Designing a minibinder against a Pseudomonas DUF1652 protein

A tyrosine stands on a helix at the heart of this site, with hydrophobic side chains around it and an arginine-rich N-terminal loop nearby. It belongs to our target, a DUF1652 domain-containing protein from Pseudomonas.

Target sequence: MRNRVERMSLCSYVQAFFPMNFDVTLDRSDVNPDHRVLTVRDAVTHNTAVYEGPLLAIIDICSMGDIAARMCSQLAEQATGPRKSHLEMRQRA

Starting binder, a three-helix design of 64 residues: SPEEEIRRILRKILLLIEDGGDLVDLKEAVERLEDIVKRYGIDNEILRRIIEAFKSIIEEAESQ

Backbone model:
Amino acid sequence: MRNRVERMSLCSYVQAFFPMNFDVTLDRSDVNPDHRVLTVRDAVTHNTAVYEGPLLAIIDICSMGDIAARMCSQLAEQATGPRKSHLEMRQRA
Amino acid sequence: SPEEEIRRILRKILLLIEDGGDLVDLKEAVERLEDIVKRYGIDNEILRRIIEAFKSIIEEAESQ
């Protein structure tokens, strides 16, 4: 109950950097208490991107913007990657 | 500069949220952020969504 409220609060901030249809979670690192594990999942494709880093990078709007841009690029590449039917169908290798 | 003050205020707000700080301090910081945004005519969609999230957090905390 308390963890849900804390996660919802910070997740709402992080969500602002991503499309509304992405599932965003933010967990504490079991190894480093100053680190967080940000997981972003595209609910349509089920592709995920993961970032682990210091909380201070996440609460800085500039570094969070960079993190989000990298994660979105990673998800976009997965959505158009090797499973893309056009290229794989032609190769049939 | 307004950009540096915005970054500083955002960090303060996010630490208050993460650490469970004083609600009065949180409300004051969000109001100051809104004042800066209005005063300098800042038009940024991500920042607007962030401020809306902060206001929702405050409303939920006040209702408990």
């Amino acid at each position: 109950m308390r963890n849900r409220v804390e996660r919802m609060s910070l997740c709402s901030y992080v969500q602002a950097f991503f499309p509304m249809n992405f599932d965003v979670t933010l967990d504490r690192s079991d190894v480093n208490p100053d680190h967080r594990v940000l997981t972003v999942r595209d609910a349509v494709t089920h592709n995920t991107a993961v970032y682990e880093g210091p909380l201070l990078a996440i609460i800085d709007i500039c570094s969070m913007g960079d993190i989000a841009a990298r994660m979105c690029s990673q998800l976009a590449e997965q959505a158009t990657g090797p499973r893309k039917s056009h290229l794989e169908m032609r190769q049939r290798a | 500069s307004p950009e540096e003050e915005i970054r500083r205020i955002l960090r303060k707000i996010l630490l208050l949220i993460e650490d469970g700080g004083d609600l009065v301090d949180l409300k004051e910081a969000v109001e100051r952020l809104e004042d800066i945004v209005k005063r300098y005519g800042i038009d940024n969609e991500i920042l607007r969504r962030i401020i809306e999230a902060f206001k929702s957090i405050i409303e939920e905390a006040e209702s408990q």

The tyrosine is target Y13, and the binder begins with its first and third helices against that surface. Every structure and binding outcome here is computed by a model, not measured. Each step alters the incumbent, the best design so far, and substitution positions always refer to the binder.

1. A53, in the third helix, rests on target S12. How does A to V at position 53 rate as a change to binding? Result: Beneficial, the model predicts, and the variant becomes the incumbent. V53 still rests on S12. Elsewhere, the binder's G20 and L23 gain backbone hydrogen bonds to target R4 and N3 respectively, while its F54 leaves target Y13. The bulkier valine may fill the space beside the serine better.

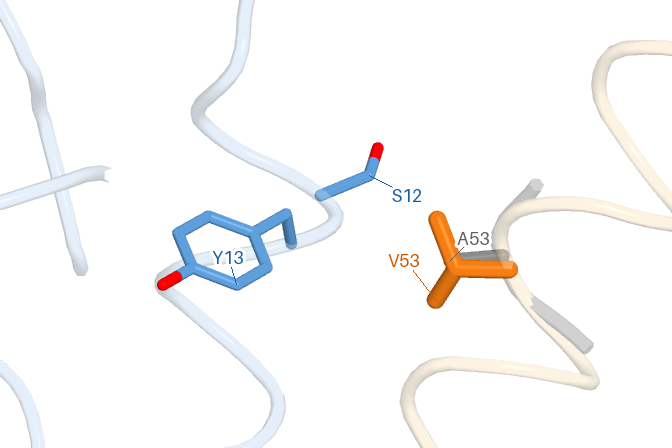
A to V at position 53 beside target S12 and Y13, with the old side chain gray, the new one orange and target residues blue. Dashes in these pictures mark polar contacts in a single prediction; the text goes by what most predictions agree on, which may be fewer bonds.

2. Loop residue G21 makes a backbone hydrogen bond with target V5, and terminal Q64 grazes target E6. Do G to M at position 21 and Q to R at position 64 make a weaker or stronger partner? Result: Much weaker, by prediction. M21 keeps the bond, R64 grazes target R2, and binder R7 leaves target C62. The loop may need glycine's flexibility, but neither substitution is tested alone.

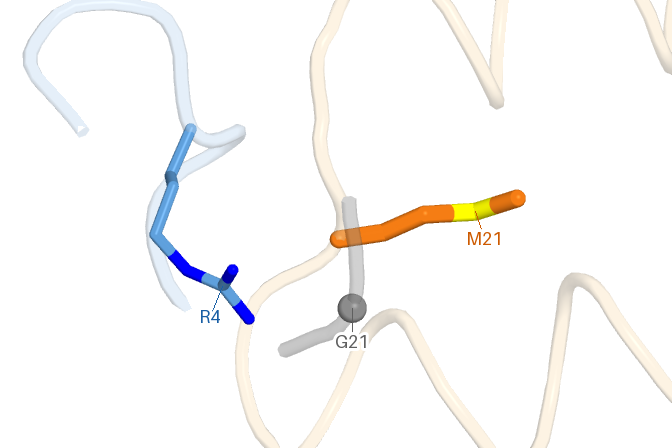
G to M at position 21, with target R4.

3. I50, in the third helix, sits against target Y13, F17 and I61. If I to M at position 50 were the only difference, would binding hold steady? Result: No, it is predicted to fall sharply. The model cannot place the binder with confidence. This hydrophobic cluster probably suits a compact, branched side chain better than a long, flexible one.

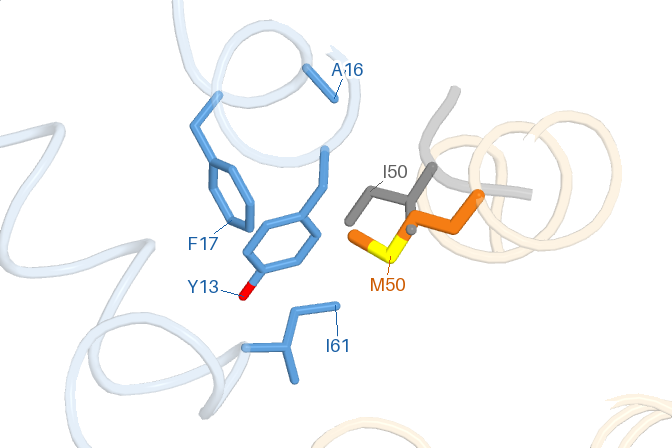
I to M at position 50, with target Y13, A16, F17 and I61.

4. I17, in the first helix, touches target L10, and I46, in the third, touches target F17. How should we rate I to F at position 17 with I to L at position 46? Result: Harmful, in the prediction. The new phenylalanine lies on target S9 instead, L46 meets target A16 as well as F17, and binder E18 loses target L10. Poorer coverage of that leucine may be the cost, though we cannot apportion blame.

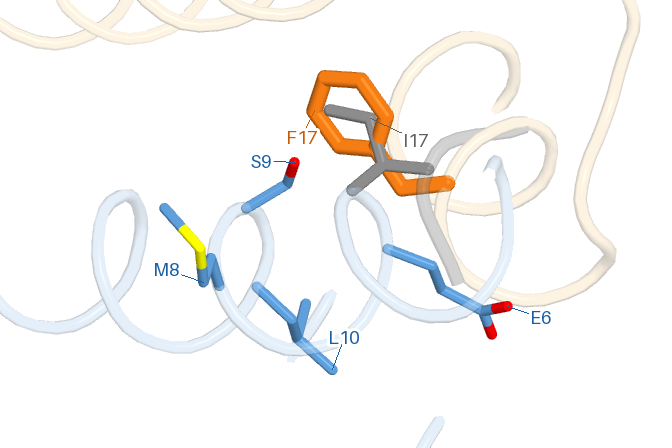
I to F at position 17, with target E6, M8, S9 and L10.

5. L47, in the third helix, only brushes target I61. Does L to R at position 47 weaken or strengthen the pairing? Result: It weakens the modelled binding greatly. R47 brushes the same residue, so contacts offer no explanation. A charge may be unwelcome at this hydrophobic edge, or may disturb the binder's own packing.

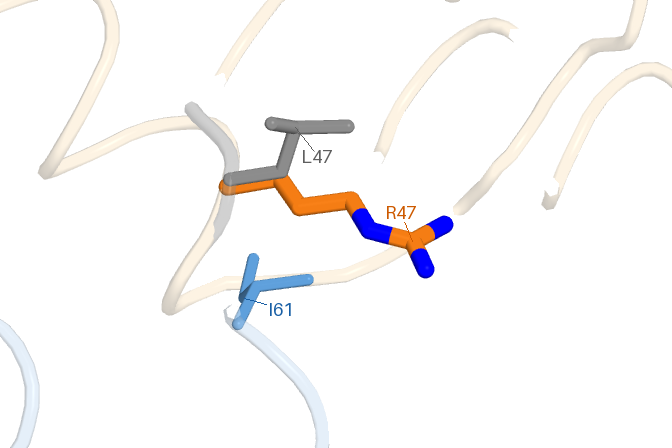
L to R at position 47, next to target I61.

6. I46 leans on target F17, while A61, late in the third helix, has no lasting target contact. With I to V at position 46 and A to L at position 61, would binding stay the same? Result: No, it is expected to increase, and both substitutions join V53 in the incumbent. V46 keeps F17, and L61 reaches target V5. Binder I17 gains packing and a backbone hydrogen bond with target M8, although binder G20 loses its bond to target R4. A better hold on the target's N-terminal loop is a plausible cause, but the credit belongs to the pair.

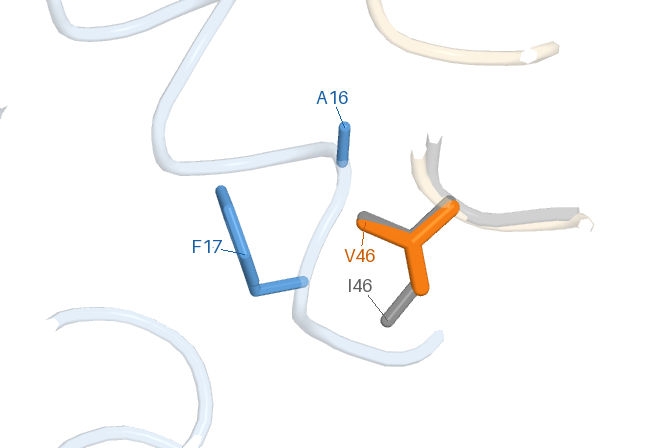
I to V at position 46, with target A16 and F17.

7. E18, in the first helix, forms salt bridges with target R28 and R36, lies against target L10 and L55, and has a backbone hydrogen bond to target R7. What rating does E to H at position 18 deserve? Result: Very harmful, the model suggests. H18 touches L55 and hydrogen-bonds to R36, but the salt bridges vanish and binder L23 loses target N3 and V5. Histidine's largely neutral ring seems a poor match for this mixed basic and hydrophobic spot.

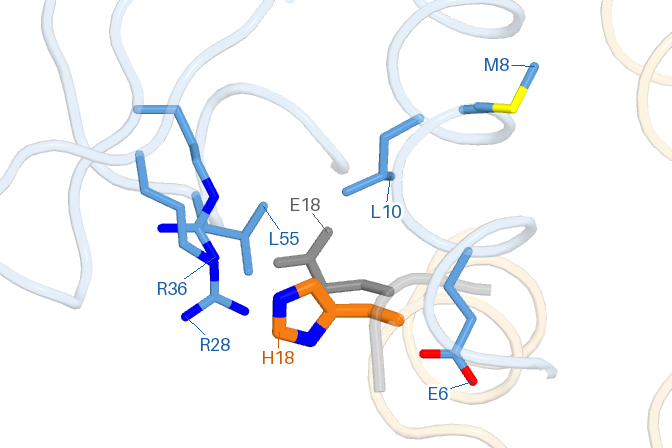
E to H at position 18, with target L10, R28, R36 and L55 among the surrounding residues.

8. Loop residue G20 skims target V5, E6 and R7, while K38, in the second helix, has no regular target contact. Is the binder weaker or stronger with G to H at position 20 and K to R at position 38? Result: Far weaker, as computed. H20 touches and hydrogen-bonds to target E6, and R38 stays unengaged. Binder I17 loses target M8, and binder L14 loses target L10. The new bond may come at the expense of neighbouring packing.

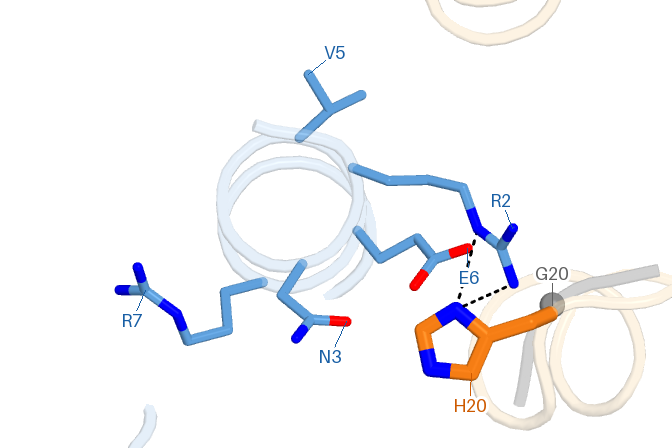
G to H at position 20, with target R2, N3, V5, E6 and R7.

9. E18 pairs with target R28 and R36, and G20 skims the target's loop. Would E to I at position 18 with G to H at position 20 leave binding unchanged? Result: No, the prediction is a decrease. The binder shifts, with I18 against target E6, L10 and L55, and H20 touching and hydrogen-bonding to target R2. The salt bridges go, as does binder I17's hold on target M8. Isoleucine's hydrophobic contacts may offer partial compensation.

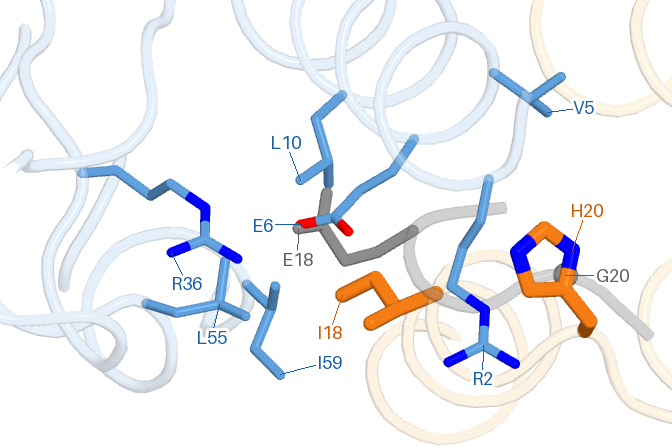
E to I at position 18 and G to H at position 20, with target R2, E6, L10, R36 and L55.

10. L16, in the first helix, grazes target V5, and Q64 now hydrogen-bonds to target R2. How do L to Y at position 16 and Q to V at position 64 rate? Result: Strongly harmful to predicted binding. Neither newcomer keeps a stable target contact, and binder I17 trades target M8 and L10 for S9. Valine's side chain cannot hydrogen-bond, but the bulky tyrosine could equally be responsible.

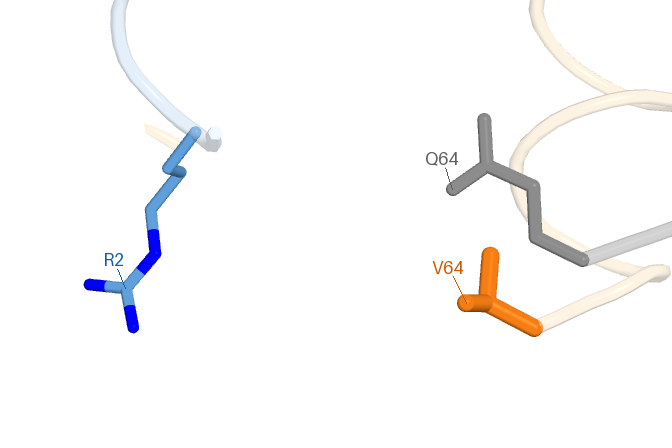
Q to V at position 64, with target R2.

11. R49, in the third helix, lies on target A16 and hydrogen-bonds to its backbone. Does R to K at position 49 give a weaker or stronger partner? Result: A much weaker one, in the model. K49 hardly reaches A16, the binder shifts, and its I17 loses target M8 and L10. Since the charge is preserved, arginine's reach and broad hydrogen-bonding group probably matter.

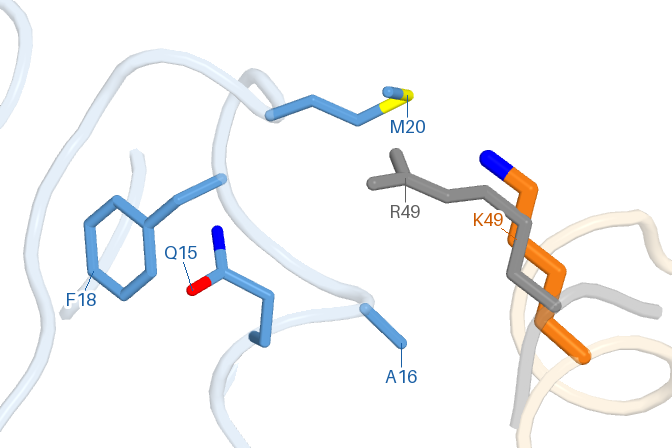
R to K at position 49, with target Q15, A16, F18 and M20.

12. G20 lies lightly against target V5, E6 and R7. If G to H at position 20 is the sole change, does binding remain the same? Result: No, computed binding drops steeply. H20 finds no lasting partner, and binder I17 loses target M8 and L10. Every H20 variant loses the M8 contact, suggesting that this turn needs glycine's small size or flexibility. Step 9 costs less, so isoleucine at 18 apparently softens the damage in that setting.

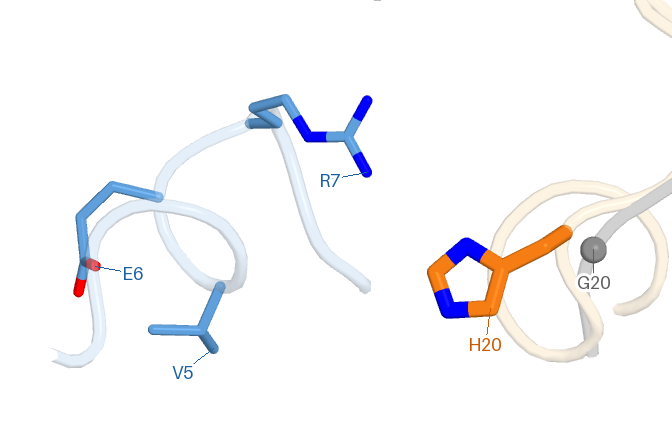
G to H at position 20, with target V5, E6 and R7.

13. L26, in the second helix, rests against target V5. How would we rate L to M at position 26? Result: Very harmful, according to the model. M26 loses steady contact, and the binder shifts, giving up its L14 contact with target L10 and its I17 contact with target M8. Leucine's branched shape may help seat the target's loop.

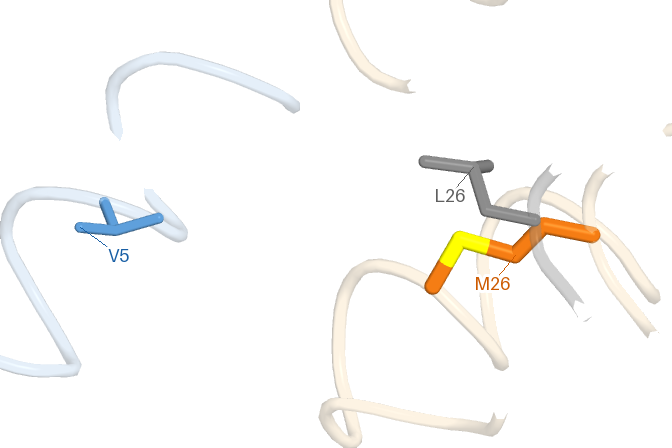
L to M at position 26, with target V5.

14. I17 holds target M8 and L10, and E18 pairs with target R28 and R36. Do I to P at position 17 and E to V at position 18 weaken or strengthen binding? Result: They weaken it greatly, by prediction. In a shifted arrangement, P17 merely grazes target R2 and E6, and V18 grazes R2. The binder's G21 and L23 lose their backbone bonds to target V5 and N3. Proline lacks a backbone NH and may distort the helix, while valine forfeits the charge; either could contribute.

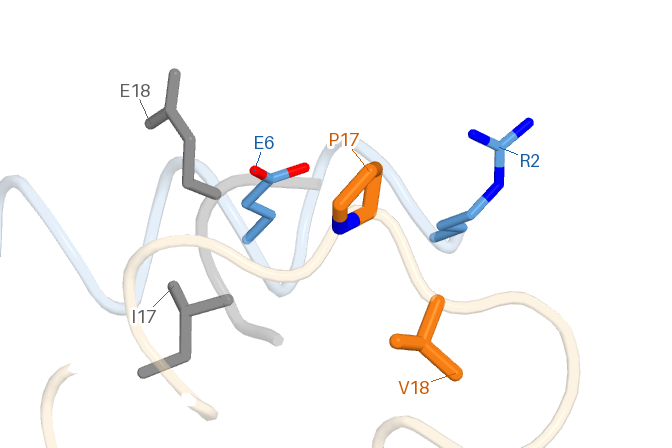
I to P at position 17 and E to V at position 18 near target R2 and E6, with the old binder overlaid on the new pose.

15. Binder R7, in the first helix, forms a salt bridge with target D60 and touches target C62. Would binding be the same after R to F at position 7? Result: No, a large decrease is expected. No reliable placement emerges. Phenylalanine cannot pair with the aspartate, which likely removes an anchor.

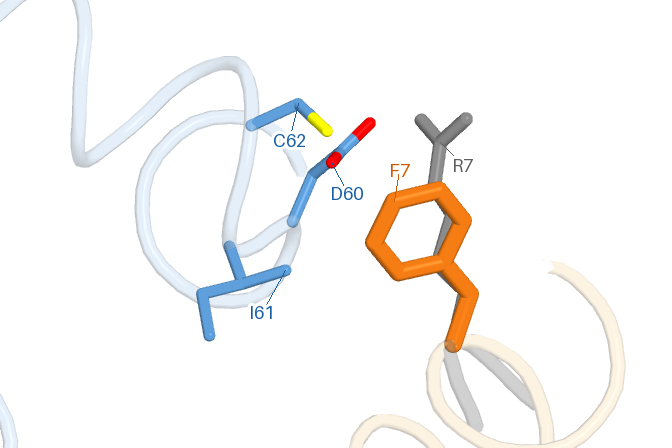
R to F at position 7, with target D60, I61 and C62.

16. Binder L10, in the first helix, meets target I61. L23, in the second, lies along target N3, R4 and V5, with a backbone hydrogen bond to N3. How do L to Q at position 10 and L to T at position 23 rate? Result: Severely harmful, the model predicts. The complex has no dependable arrangement. Both substitutions make hydrophobic contact residues more polar, a plausible cause that we cannot pin on either.

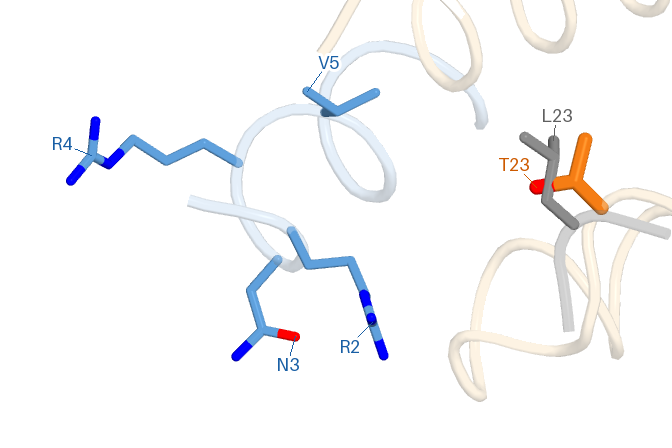
L to T at position 23, with target R2, N3, R4 and V5.

17. D19, at the end of the first helix, just brushes target R7. Is the variant with D to R at position 19 a weaker or stronger partner? Result: Apparently neither; predicted binding is about the same, and the incumbent stays. R19 brushes the same arginine. Tolerance of a charge reversal suggests that this side chain mostly faces solvent.

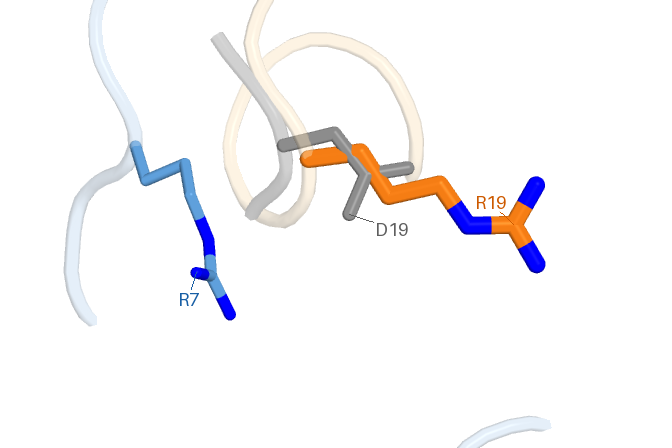
D to R at position 19, near target R7.

18. L23 lines target N3, R4 and V5, and V46 touches target F17. Would L to I at position 23 with V to A at position 46 preserve binding? Result: No, modelled binding falls a long way. The binder's position becomes uncertain. Isoleucine branches closer to the backbone and alanine covers less surface, so either could loosen the fit.

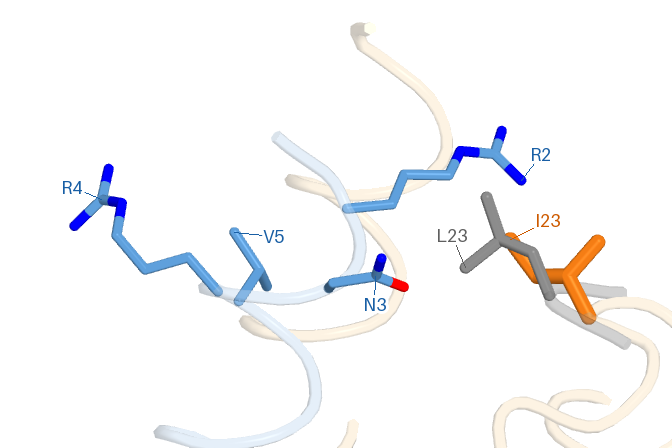
L to I at position 23, with target R2, N3, R4 and V5.

19. Binder R7 engages target D60 and C62, while L14, in the same helix, nestles among target L10, Y13 and I59. What do we make of R to H at position 7 with L to I at position 14? Result: Very harmful, as predicted. The model settles on no trustworthy complex. Losing the salt bridge could suffice, as step 15 suggests, so the effect of I14 remains unknown.

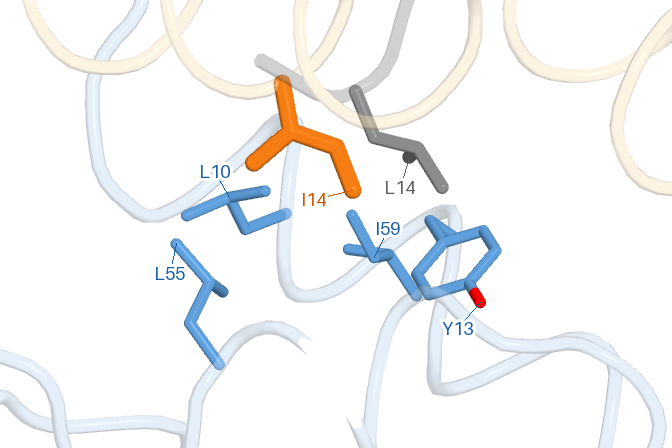
L to I at position 14, with target L10, Y13, L55 and I59.

The best design is the incumbent from step 6, carrying V46, V53 and L61. It is predicted to bind better than the start, with a confidently modelled interface.

Final sequence: SPEEEIRRILRKILLLIEDGGDLVDLKEAVERLEDIVKRYGIDNEVLRRIIEVFKSIIEELESQ

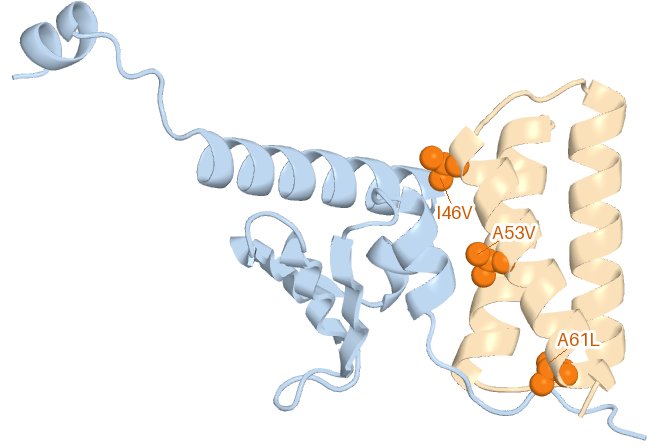
The final complex, with the target pale blue, the binder pale orange and the side chains that differ from the start as orange spheres.

What does this target want? The predictions favor branched hydrophobic side chains over its helical face: the binder's L10, L14, L15, V46 and I50 cover target L10, Y13, F17, I59 and I61, and valine at 53 suits target S12. Around that patch they favor arginine at 7 for target D60, glutamate at 18 for target R28 and R36, and arginine at 49 for the backbone of target A16.

They also favor holding the target's N-terminal loop with the binder's I17, L23, L26 and L61, backbone hydrogen bonds, and a glycine turn at 20 and 21. Of these, only positions 20 and 26 are tested alone. Position 19 tolerates either charge. They argue against histidine at 18 or 20, an aromatic ring at 7, arginine at 47, and even such mild-looking substitutions as lysine at 49 or methionine at 26 or 50.